# Mutating a nanobody against a cyclic diguanosine monophosphate-binding protein

The target was a cyclic diguanosine monophosphate-binding protein from Gammaproteobacteria.

Target sequence: MSPTTSSDRRRFQRISFDAEVTIQQSNRSWISQLLDISFRGALVHEPADWDKADANSPFELRVNLGAEHLISFSGHLRHTEKGHLGFSCEHMDLDSASTLRRLVELNLGSSALLERELAALIETV

Starting nanobody, numbered sequentially along the chain: QVQLVESGGGLVQAGGSLRLACIASGRTFSIDIVAWFRQAPGKEREFVAAIDWSGGSTYYGESVKGRFTISRDNAKNTVYLQMNRLKPEDTAVYFCAALEVFLRVSGPLSVIVFWGQGTQVTVSS

In silico complex, binder last:
């Protein structure tokens, strides 16, 4: 592969999705949008009416990735910064885990993962 | 968190073989990829091989293709690197890495990497 835009960070093709997130705690709920997701948790936009949340208690998140891709998990708020909320994933049911696993597989496989591109993804660690 | 322990390194004559093992423990369900890297004194870290956790797809650096084989045993949470026809140029500290992949709604994929302590491989001529 001679032509290199090697400074180009196009590493993996990702599944395009419009991802709405429902955040729930007790009898309250908020609607947000997903920024990223992994088995560690999710990063979302802060909802406009977030001021009533209890940051020290657990939340349930439901992530609708479209095309019947629904992921639910429970966890705690771990980061609040620049209008973003970071939630840990402490429990995820088997259906959600299978869905997330398959989405990761599709993104890695559709990227035609190359040796150099994989190394570039993690060499900054 | 994920913890990784490498074993199997040592001294071997050129043309010989070694089998490295990387044993994962802790939050292993979050692992998406396990990879081997190596670093010789005074050189940059080099990608060696990787295997995805769920699909079993394997990837190899050009310098080791045809000589090294990566495989896994999920029952033991262990990834193996079989190294055949070893050359003095293969002398390095070999590191196992576990990668957790983040799916981003916009932008490239990102990863978090957990490293093992490394195991020395020395190939004498």
């Amino acid at each position: 592969m001679s032509p290199t835009t090697s400074s180009d960070r196009r590493r993996f093709q990702r599944i395009s999705f419009d991802a709405e997130v429902t955040i729930q705690q007790s009898n309250r709920s908020w609607i947000s949008q997903l920024l990223d997701i992994s088995f560690r948790g999710a990063l979302v936009h802060e909802p406009a009416d977030w001021d009533k949340a209890d940051a020290n208690s657990p939340f349930e998140l439901r992530v609708n990735l479209g095309a019947e891709h629904l992921i639910s998990f429970s966890g705690h708020l771990r980061h609040t910064e620049k209008g973003h909320l970071g939630f840990s994933c402490e429990h995820m049911d088997l259906d959600s885990a299978s869905t997330l696993r398959r989405l990761v597989e599709l993104n890695l496989g559709s990227s035609a993962l190359l040796e150099r591109e994989l190394a570039a993804l993690i060499e900054t660690v | 968190q994920v913890q990784l322990v490498e074993s199997g390194g040592g001294l071997v004559q050129a043309g010989g073989s070694l089998r490295l093992a990387c044993i994962a423990s802790g939050r292993t369900f979050s692992i998406d990829i396990v990879a081997w890297f190596r670093q010789a004194p005074g050189k940059e870290r080099e990608f060696v091989a990787a295997i995805d956790w769920s699909g079993g797809s394997t990837y190899y650096g050009e310098s080791v293709k045809g000589r090294f084989t990566i495989s896994r045993d999920n029952a033991k949470n262990t990834v193996y690197l079989q190294m055949n026809r070893l050359k003095p140029e293969d002398t390095a500290v070999y590191f196992c890495a576990a990668l957790e992949v983040f799916l981003r709604v916009s932008g490239p994929l990102s990863v978090i990497v957990f490293w093992g302590q490394g195991t020395q491989v020395t190939v004498s001529s």

Every structure and binding effect described here was predicted by computation rather than measured.

## 1. Asp32Pro, Val105Ser and Gly107Asp

Asp32Pro, Val105Ser and Gly107Asp together made predicted binding far weaker than that of the starting design, which remained the running best. In CDR1, Asp32 had formed a salt bridge with target Arg101. In CDR3, Val105 had rested against target Phe17, Leu34 and Leu35, while Gly107 grazed target Arg14. The mutant could not be placed reliably. Losing the bridging charge and a hydrophobic side chain plausibly hurt, but no mutation could be singled out.

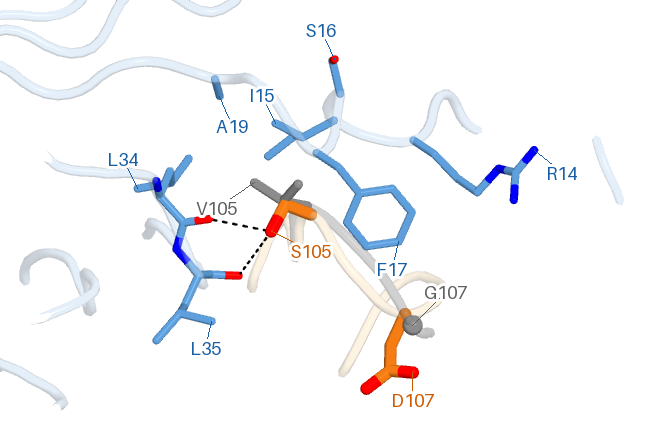
Val105Ser and Gly107Asp near target Arg14, Phe17 and Leu35, with old side chains gray, new ones orange and target residues blue. The close-ups each come from a single predicted structure, whose polar contacts are dashed; the discussion ignores those that don't recur across predictions.

## 2. Ser106His

Ser106His left predicted affinity about the same and was not kept. The serine had only brushed target Arg14, and the histidine only brushed target Asp18, suggesting that neither contributed much.

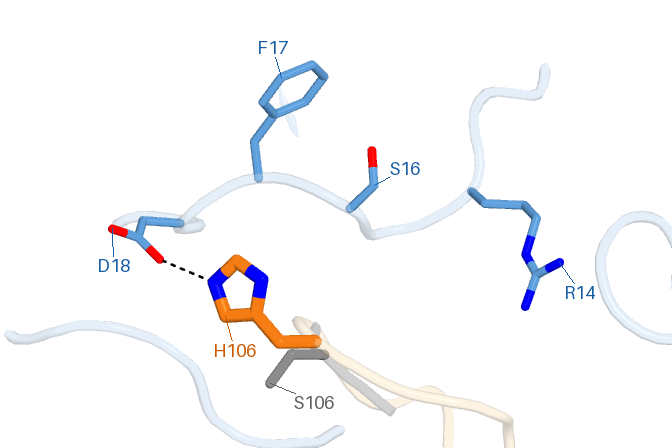
Ser106His beside target Arg14, Phe17 and Asp18.

## 3. Val105Ile

Val105Ile was predicted to weaken binding and was discarded. Isoleucine preserved valine's packing and its backbone hydrogen bond with target Leu35, and also reached target Ala19, but a backbone hydrogen bond to target Arg14 disappeared. The larger side chain may have fitted this hydrophobic patch less comfortably.

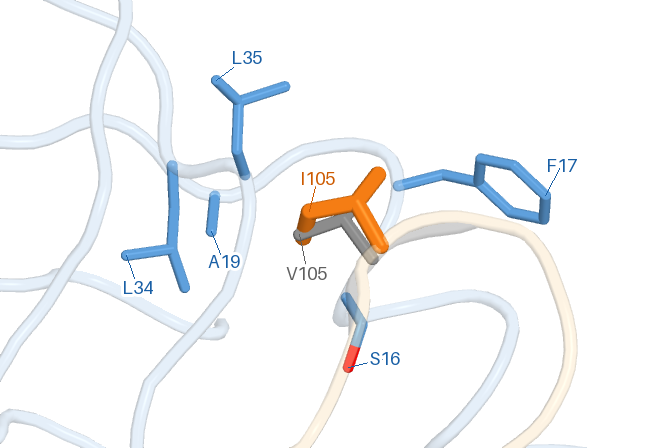
Val105Ile among target Phe17, Ala19, Leu34 and Leu35.

## 4. Asp32Val, Ser54Leu and Gly107Asp

With Asp32Val, Ser54Leu and Gly107Asp, predicted affinity was much lower, and the mutant was dropped. No dependable binding geometry emerged. Valine could not replace the salt bridge to target Arg101, and leucine lacked the hydroxyl of CDR2 Ser54, which had hydrogen-bonded to target Glu105. Either loss, or the new charge at binder position 107, could have been responsible.

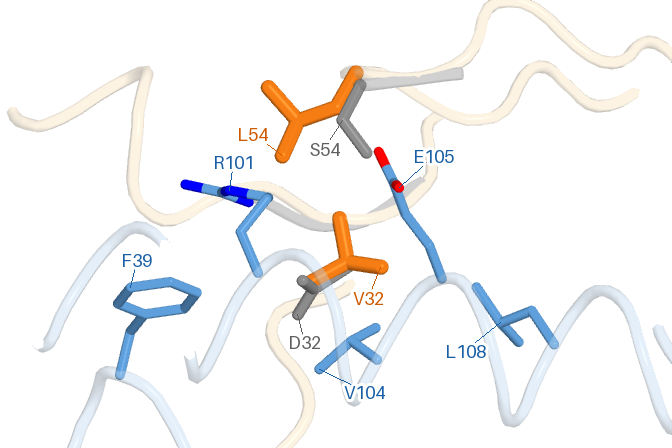
Ser54Leu and Asp32Val overlaid on the earlier pose, near target Arg101, Val104 and Glu105.

## 5. Ser30Asp and Asp52Ile

Ser30Asp with Asp52Ile gave weaker predicted binding and was not retained. Ser30 had lain against target Phe39, whereas Asp52 had no consistent partner on the target. The mutant's placement was uncertain, so the contacts did not explain the decline.

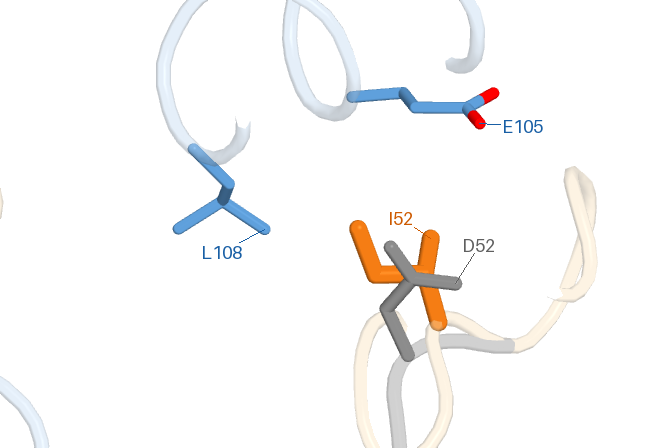
Asp52Ile near target Glu105 and Leu108.

## 6. Leu103Tyr, Val105Phe and Gly107Asp

Leu103Tyr, Val105Phe and Gly107Asp were predicted to weaken binding greatly and were rejected. Binder Leu103 had paired its backbone with target Ile37 and nestled against target Leu103, Val104 and Asn107. No convincing complex emerged for the mutant. Aromatic rings may have crowded CDR3 away from the target strand, although Gly107Asp, shared with mutants 1 and 4, was also a suspect.

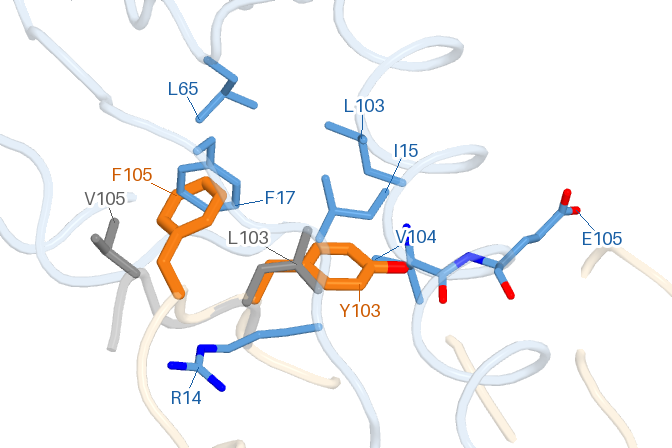
Leu103Tyr and Val105Phe overlaid on the earlier pose, near target Phe17, Leu103 and Val104.

## 7. Tyr59Arg

Tyr59Arg was predicted to strengthen binding, and this mutant became the running best. The CDR2 tyrosine had leaned on target Leu113. Arginine instead lay against target Leu114 and hydrogen-bonded to the backbone of target Ser111, perhaps benefiting from a flexible stem and a tip that donates hydrogen bonds. The nanobody also shifted, bringing CDR1 against target Arg40, so the gain need not have been local.

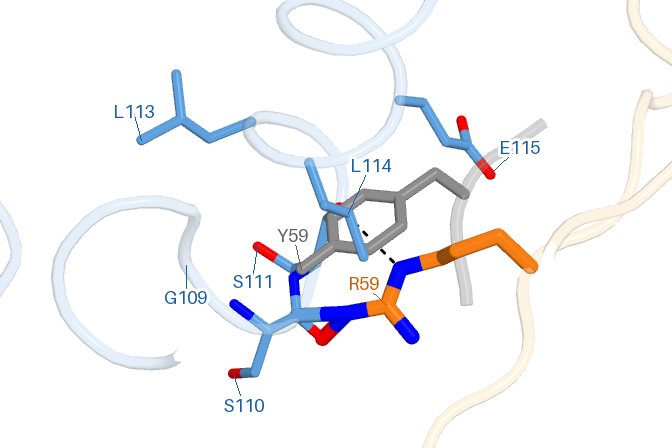
Tyr59Arg beside target Ser111, Leu113 and Leu114.

## 8. Arg59Tyr, Phe102Ile and Arg104Ser

Arg59Tyr, Phe102Ile and Arg104Ser made little difference to predicted binding, so the running best stood. The nanobody moved again, and the restored tyrosine found no lasting contact. Binder position 102 switched from target Ser38 to Asp36, and binder Ser104 hydrogen-bonded to that aspartate, against which Arg104 had packed. These CDR3 mutations may have offset the reversion.

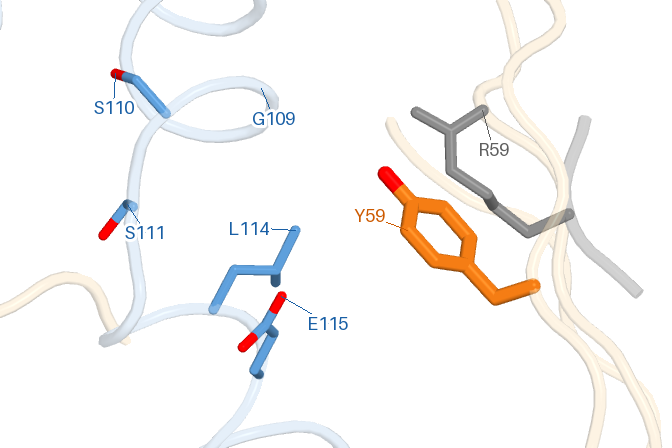
Arg59Tyr near target Ser111, Leu114 and Glu115.

## 9. Ser54Gly and Phe102Ile

Predicted affinity was higher with Ser54Gly and Phe102Ile, and both joined Arg59 in the running best. Ser54 had by then lost steady contact with the target, and glycine merely grazed target Arg101. Ile102 met target Asp36, whereas phenylalanine had met target Ser38.

As the nanobody shifted, the backbones of its Phe29 and Ile31 regained hydrogen bonds to target Arg101. Smaller side chains may have allowed better seating, but neither mutation was tested alone.

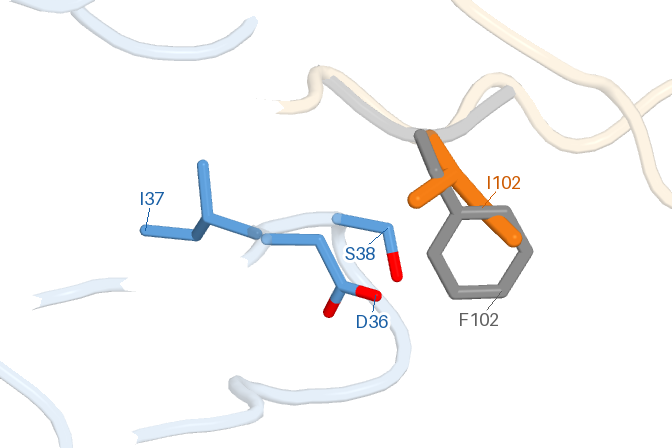
Phe102Ile alongside target Asp36, Ile37 and Ser38.

## 10. Leu103Gln and Ile112Pro

Leu103Gln and Ile112Pro made predicted binding far weaker and were discarded. The mutant had no reliable docking position. Glutamine put a polar amide where leucine had met the target's hydrophobic Leu103 and Val104. Binder Ile112 had scarcely reached target Arg40, but proline could have distorted CDR3, so either mutation might have done the damage.

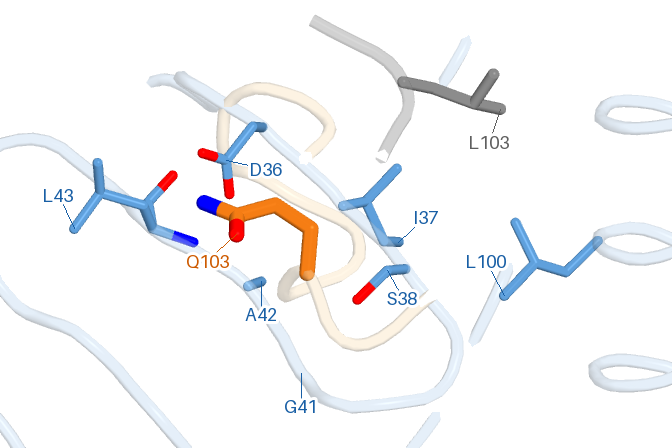
Leu103Gln overlaid on the earlier pose, near target Ile37, Leu43 and Leu100.

## 11. Arg59Tyr

Arg59Tyr alone left predicted affinity essentially unchanged, and arginine stayed. Tyrosine kept the packing against target Ser111 and Leu114 but lost the hydrogen bond to the serine's backbone. Arginine's earlier advantage therefore seemed to depend on the surrounding sequence and pose.

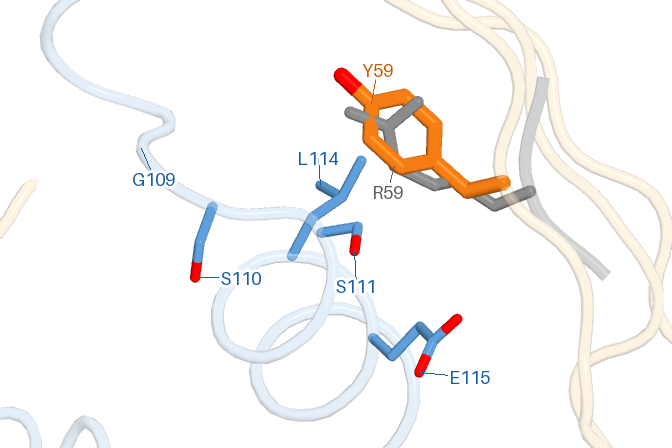
Arg59Tyr beside target Ser111 and Leu114.

## 12. Arg59Tyr and Arg104Ser

Arg59Tyr with Arg104Ser roughly matched the running best in predicted binding and was not adopted. Tyrosine behaved as in mutant 11, while serine again replaced packing against target Asp36 with a hydrogen bond. A positive charge at binder position 104 appeared dispensable despite this acidic neighbor.

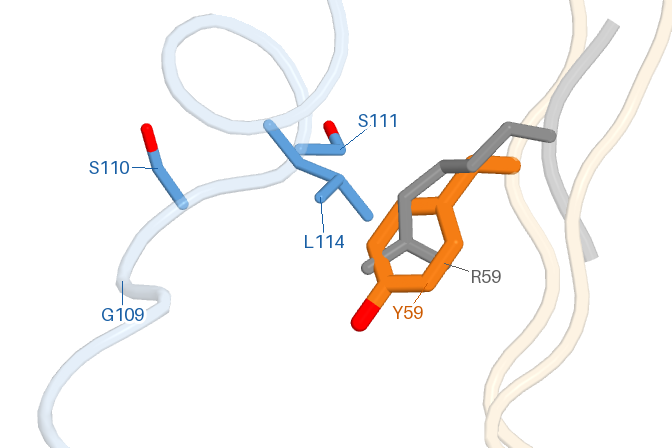
Arg59Tyr with target Gly109, Ser110, Ser111 and Leu114.

## 13. Asp52Asn, Ser106Phe and Val113Tyr

Asp52Asn, Ser106Phe and Val113Tyr produced no clear change in predicted affinity and were left out. Asn52 replaced a close approach of like charges with a hydrogen bond to target Glu105. Phe106 reached target Phe17 and Leu35, and Tyr113 hydrogen-bonded to target Glu117 while touching target Leu121, which binder Val111 no longer met. These mostly favorable-looking contacts did not explain the flat result.

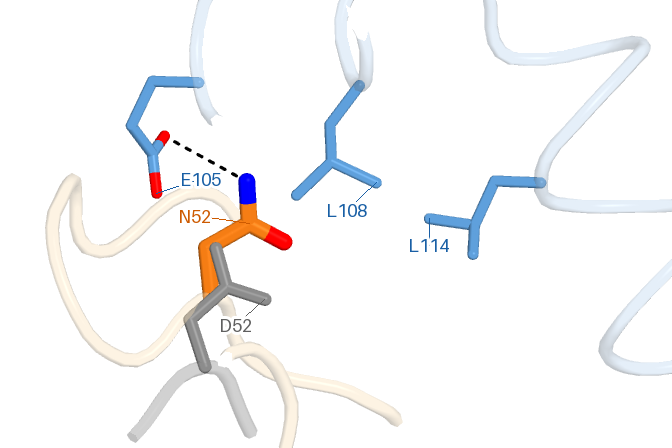
Asp52Asn near target Glu105, Leu108 and Leu114.

## 14. Leu109Trp

Predicted binding held level with Leu109Trp, and the running best was unchanged. The CDR3 leucine had touched target Asn107. Tryptophan hydrogen-bonded to that residue's backbone and spread across target Leu108, Leu113, Leu114 and Glu117. Covering more surface was evidently insufficient by itself.

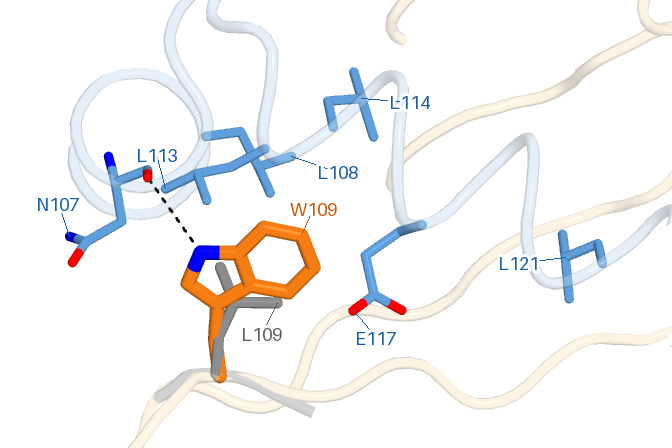
Leu109Trp among target Asn107, Leu108, Leu114 and Glu117.

## 15. Arg59Tyr and Val105Thr

Arg59Tyr and Val105Thr gave similar predicted affinity and were not carried forward. Tyrosine again lay against target Ser111 and Leu114. Threonine preserved valine's packing and backbone pairing, adding hydrogen bonds to the backbones of target Leu34 and Leu35. Because threonine is shaped like valine, the contrast with isoleucine suggested that size mattered more here than strict hydrophobicity.

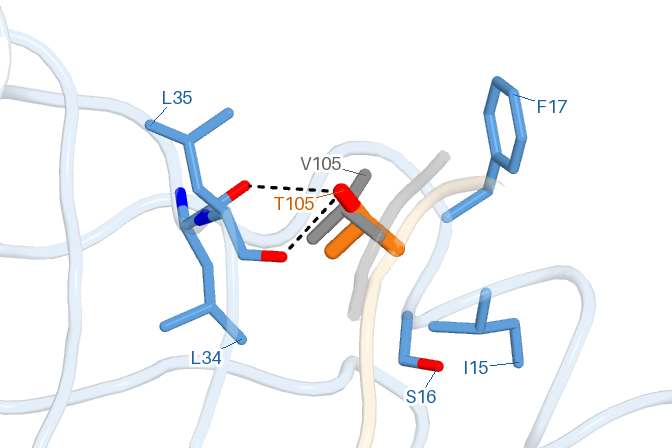
Val105Thr beside target Phe17, Leu34 and Leu35.

## 16. Ser30Asp and Arg59Tyr

Ser30Asp with Arg59Tyr had little effect on predicted binding and was set aside. Asp30 rested on target Phe39, which serine had only skimmed, and Tyr59 touched target Leu114 without arginine's hydrogen bond. This tolerance pointed toward Asp52Ile as the problem in mutant 5, although the backgrounds differed.

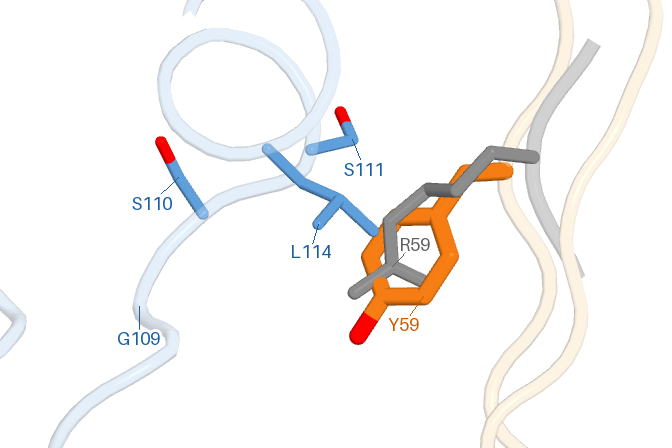
Arg59Tyr near target Ser110, Ser111 and Leu114.

## 17. Val101Ile, Leu109Trp and Val111Ser

Val101Ile, Leu109Trp and Val111Ser gave stronger predicted binding, and all entered the running best. Binder Ile101 kept valine's contact with target Val104 and extended to target Leu108. Trp109 again hydrogen-bonded to the backbone of target Asn107 and covered target Leu108, Leu114 and Glu117. Binder Ser111 gave up valine's contact with target Leu121, which instead met the nanobody's framework residues Phe37 and Trp115.

Since Leu109Trp alone had been neutral, the gain apparently required at least one of its companions, possibly acting together with the tryptophan.

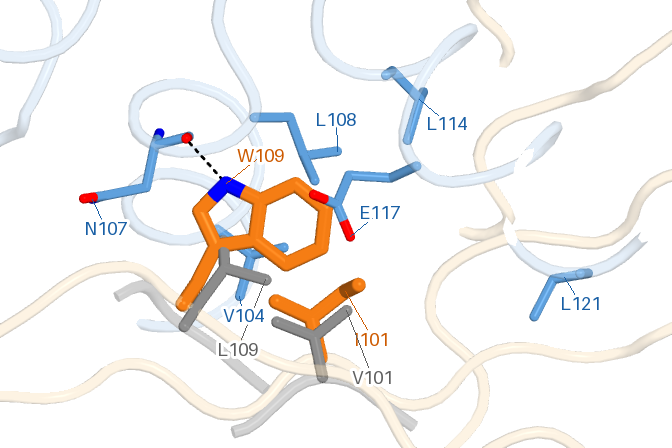
Leu109Trp and Val101Ile with target Val104, Asn107, Leu108 and Leu114.

## 18. Phe29His and Ile112Phe

Phe29His and Ile112Phe lowered predicted affinity and were rejected. His29 kept the backbone hydrogen bond to target Arg101 but lost the packing against target Phe39, and binder Arg27 lost its hydrogen bond to that phenylalanine's backbone. Binder position 112 hardly met target Arg40 before or after. The smaller, more polar ring in CDR1 was thus the likelier cause, though it was not isolated.

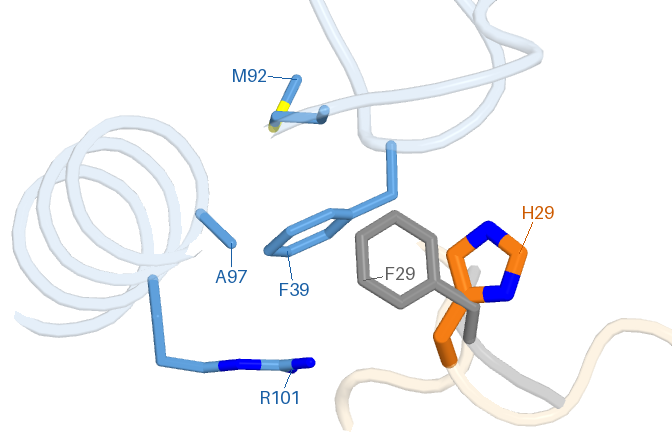
Phe29His near target Phe39, Met92, Ala97 and Arg101.

## The final design and what the target favors

The best design overall was mutant 17, carrying Ser54Gly, Tyr59Arg, Val101Ile, Phe102Ile, Leu109Trp and Val111Ser. Its predicted binding was far stronger than that of the starting nanobody, and its interface was modelled with moderate confidence.

Final sequence: QVQLVESGGGLVQAGGSLRLACIASGRTFSIDIVAWFRQAPGKEREFVAAIDWGGGSTRYGESVKGRFTISRDNAKNTVYLQMNRLKPEDTAVYFCAALEIILRVSGPWSSIVFWGQGTQVTVSS

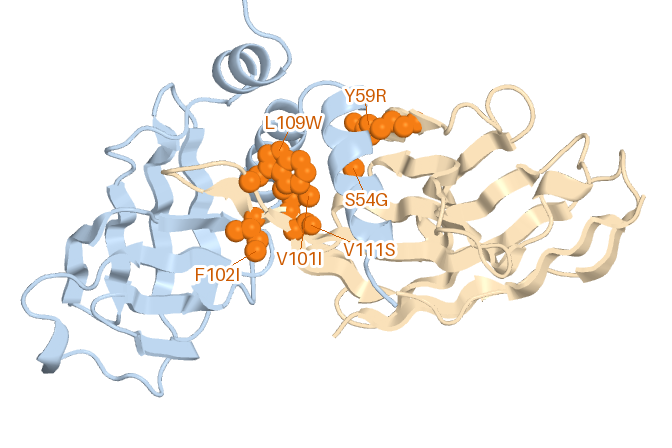
The final complex, with the target pale blue, the nanobody pale orange and side chains that differ from the start as orange spheres.

The predictions favored a CDR3 that paired its backbone with the target strand at Leu35 and Ile37, using leucine at binder position 103 and a valine-sized residue at 105. They also favored hydrophobic coverage of the target helices, with binder Ile101 and Trp109 around target Leu108 and framework aromatics against target Leu121. Those mutations, like the smaller residues at binder positions 54, 102 and 111, showed gains only in combination.

The favored design retained binder Phe29 against target Phe39, along with salt bridges from binder Asp32 to target Arg101 and from binder Glu100 to target Arg40. Binder positions 104 and 106 tolerated the replacements tried, and position 59 eventually accepted either arginine or tyrosine.

The predictions argued most directly against enlarging binder Val105. They also disfavored combinations that removed Asp32 or Phe29, made binder position 103 polar or aromatic, or introduced Ile52, Asp107 or Pro112, although individual blame remained uncertain. Additional contacts alone did not reliably raise predicted affinity.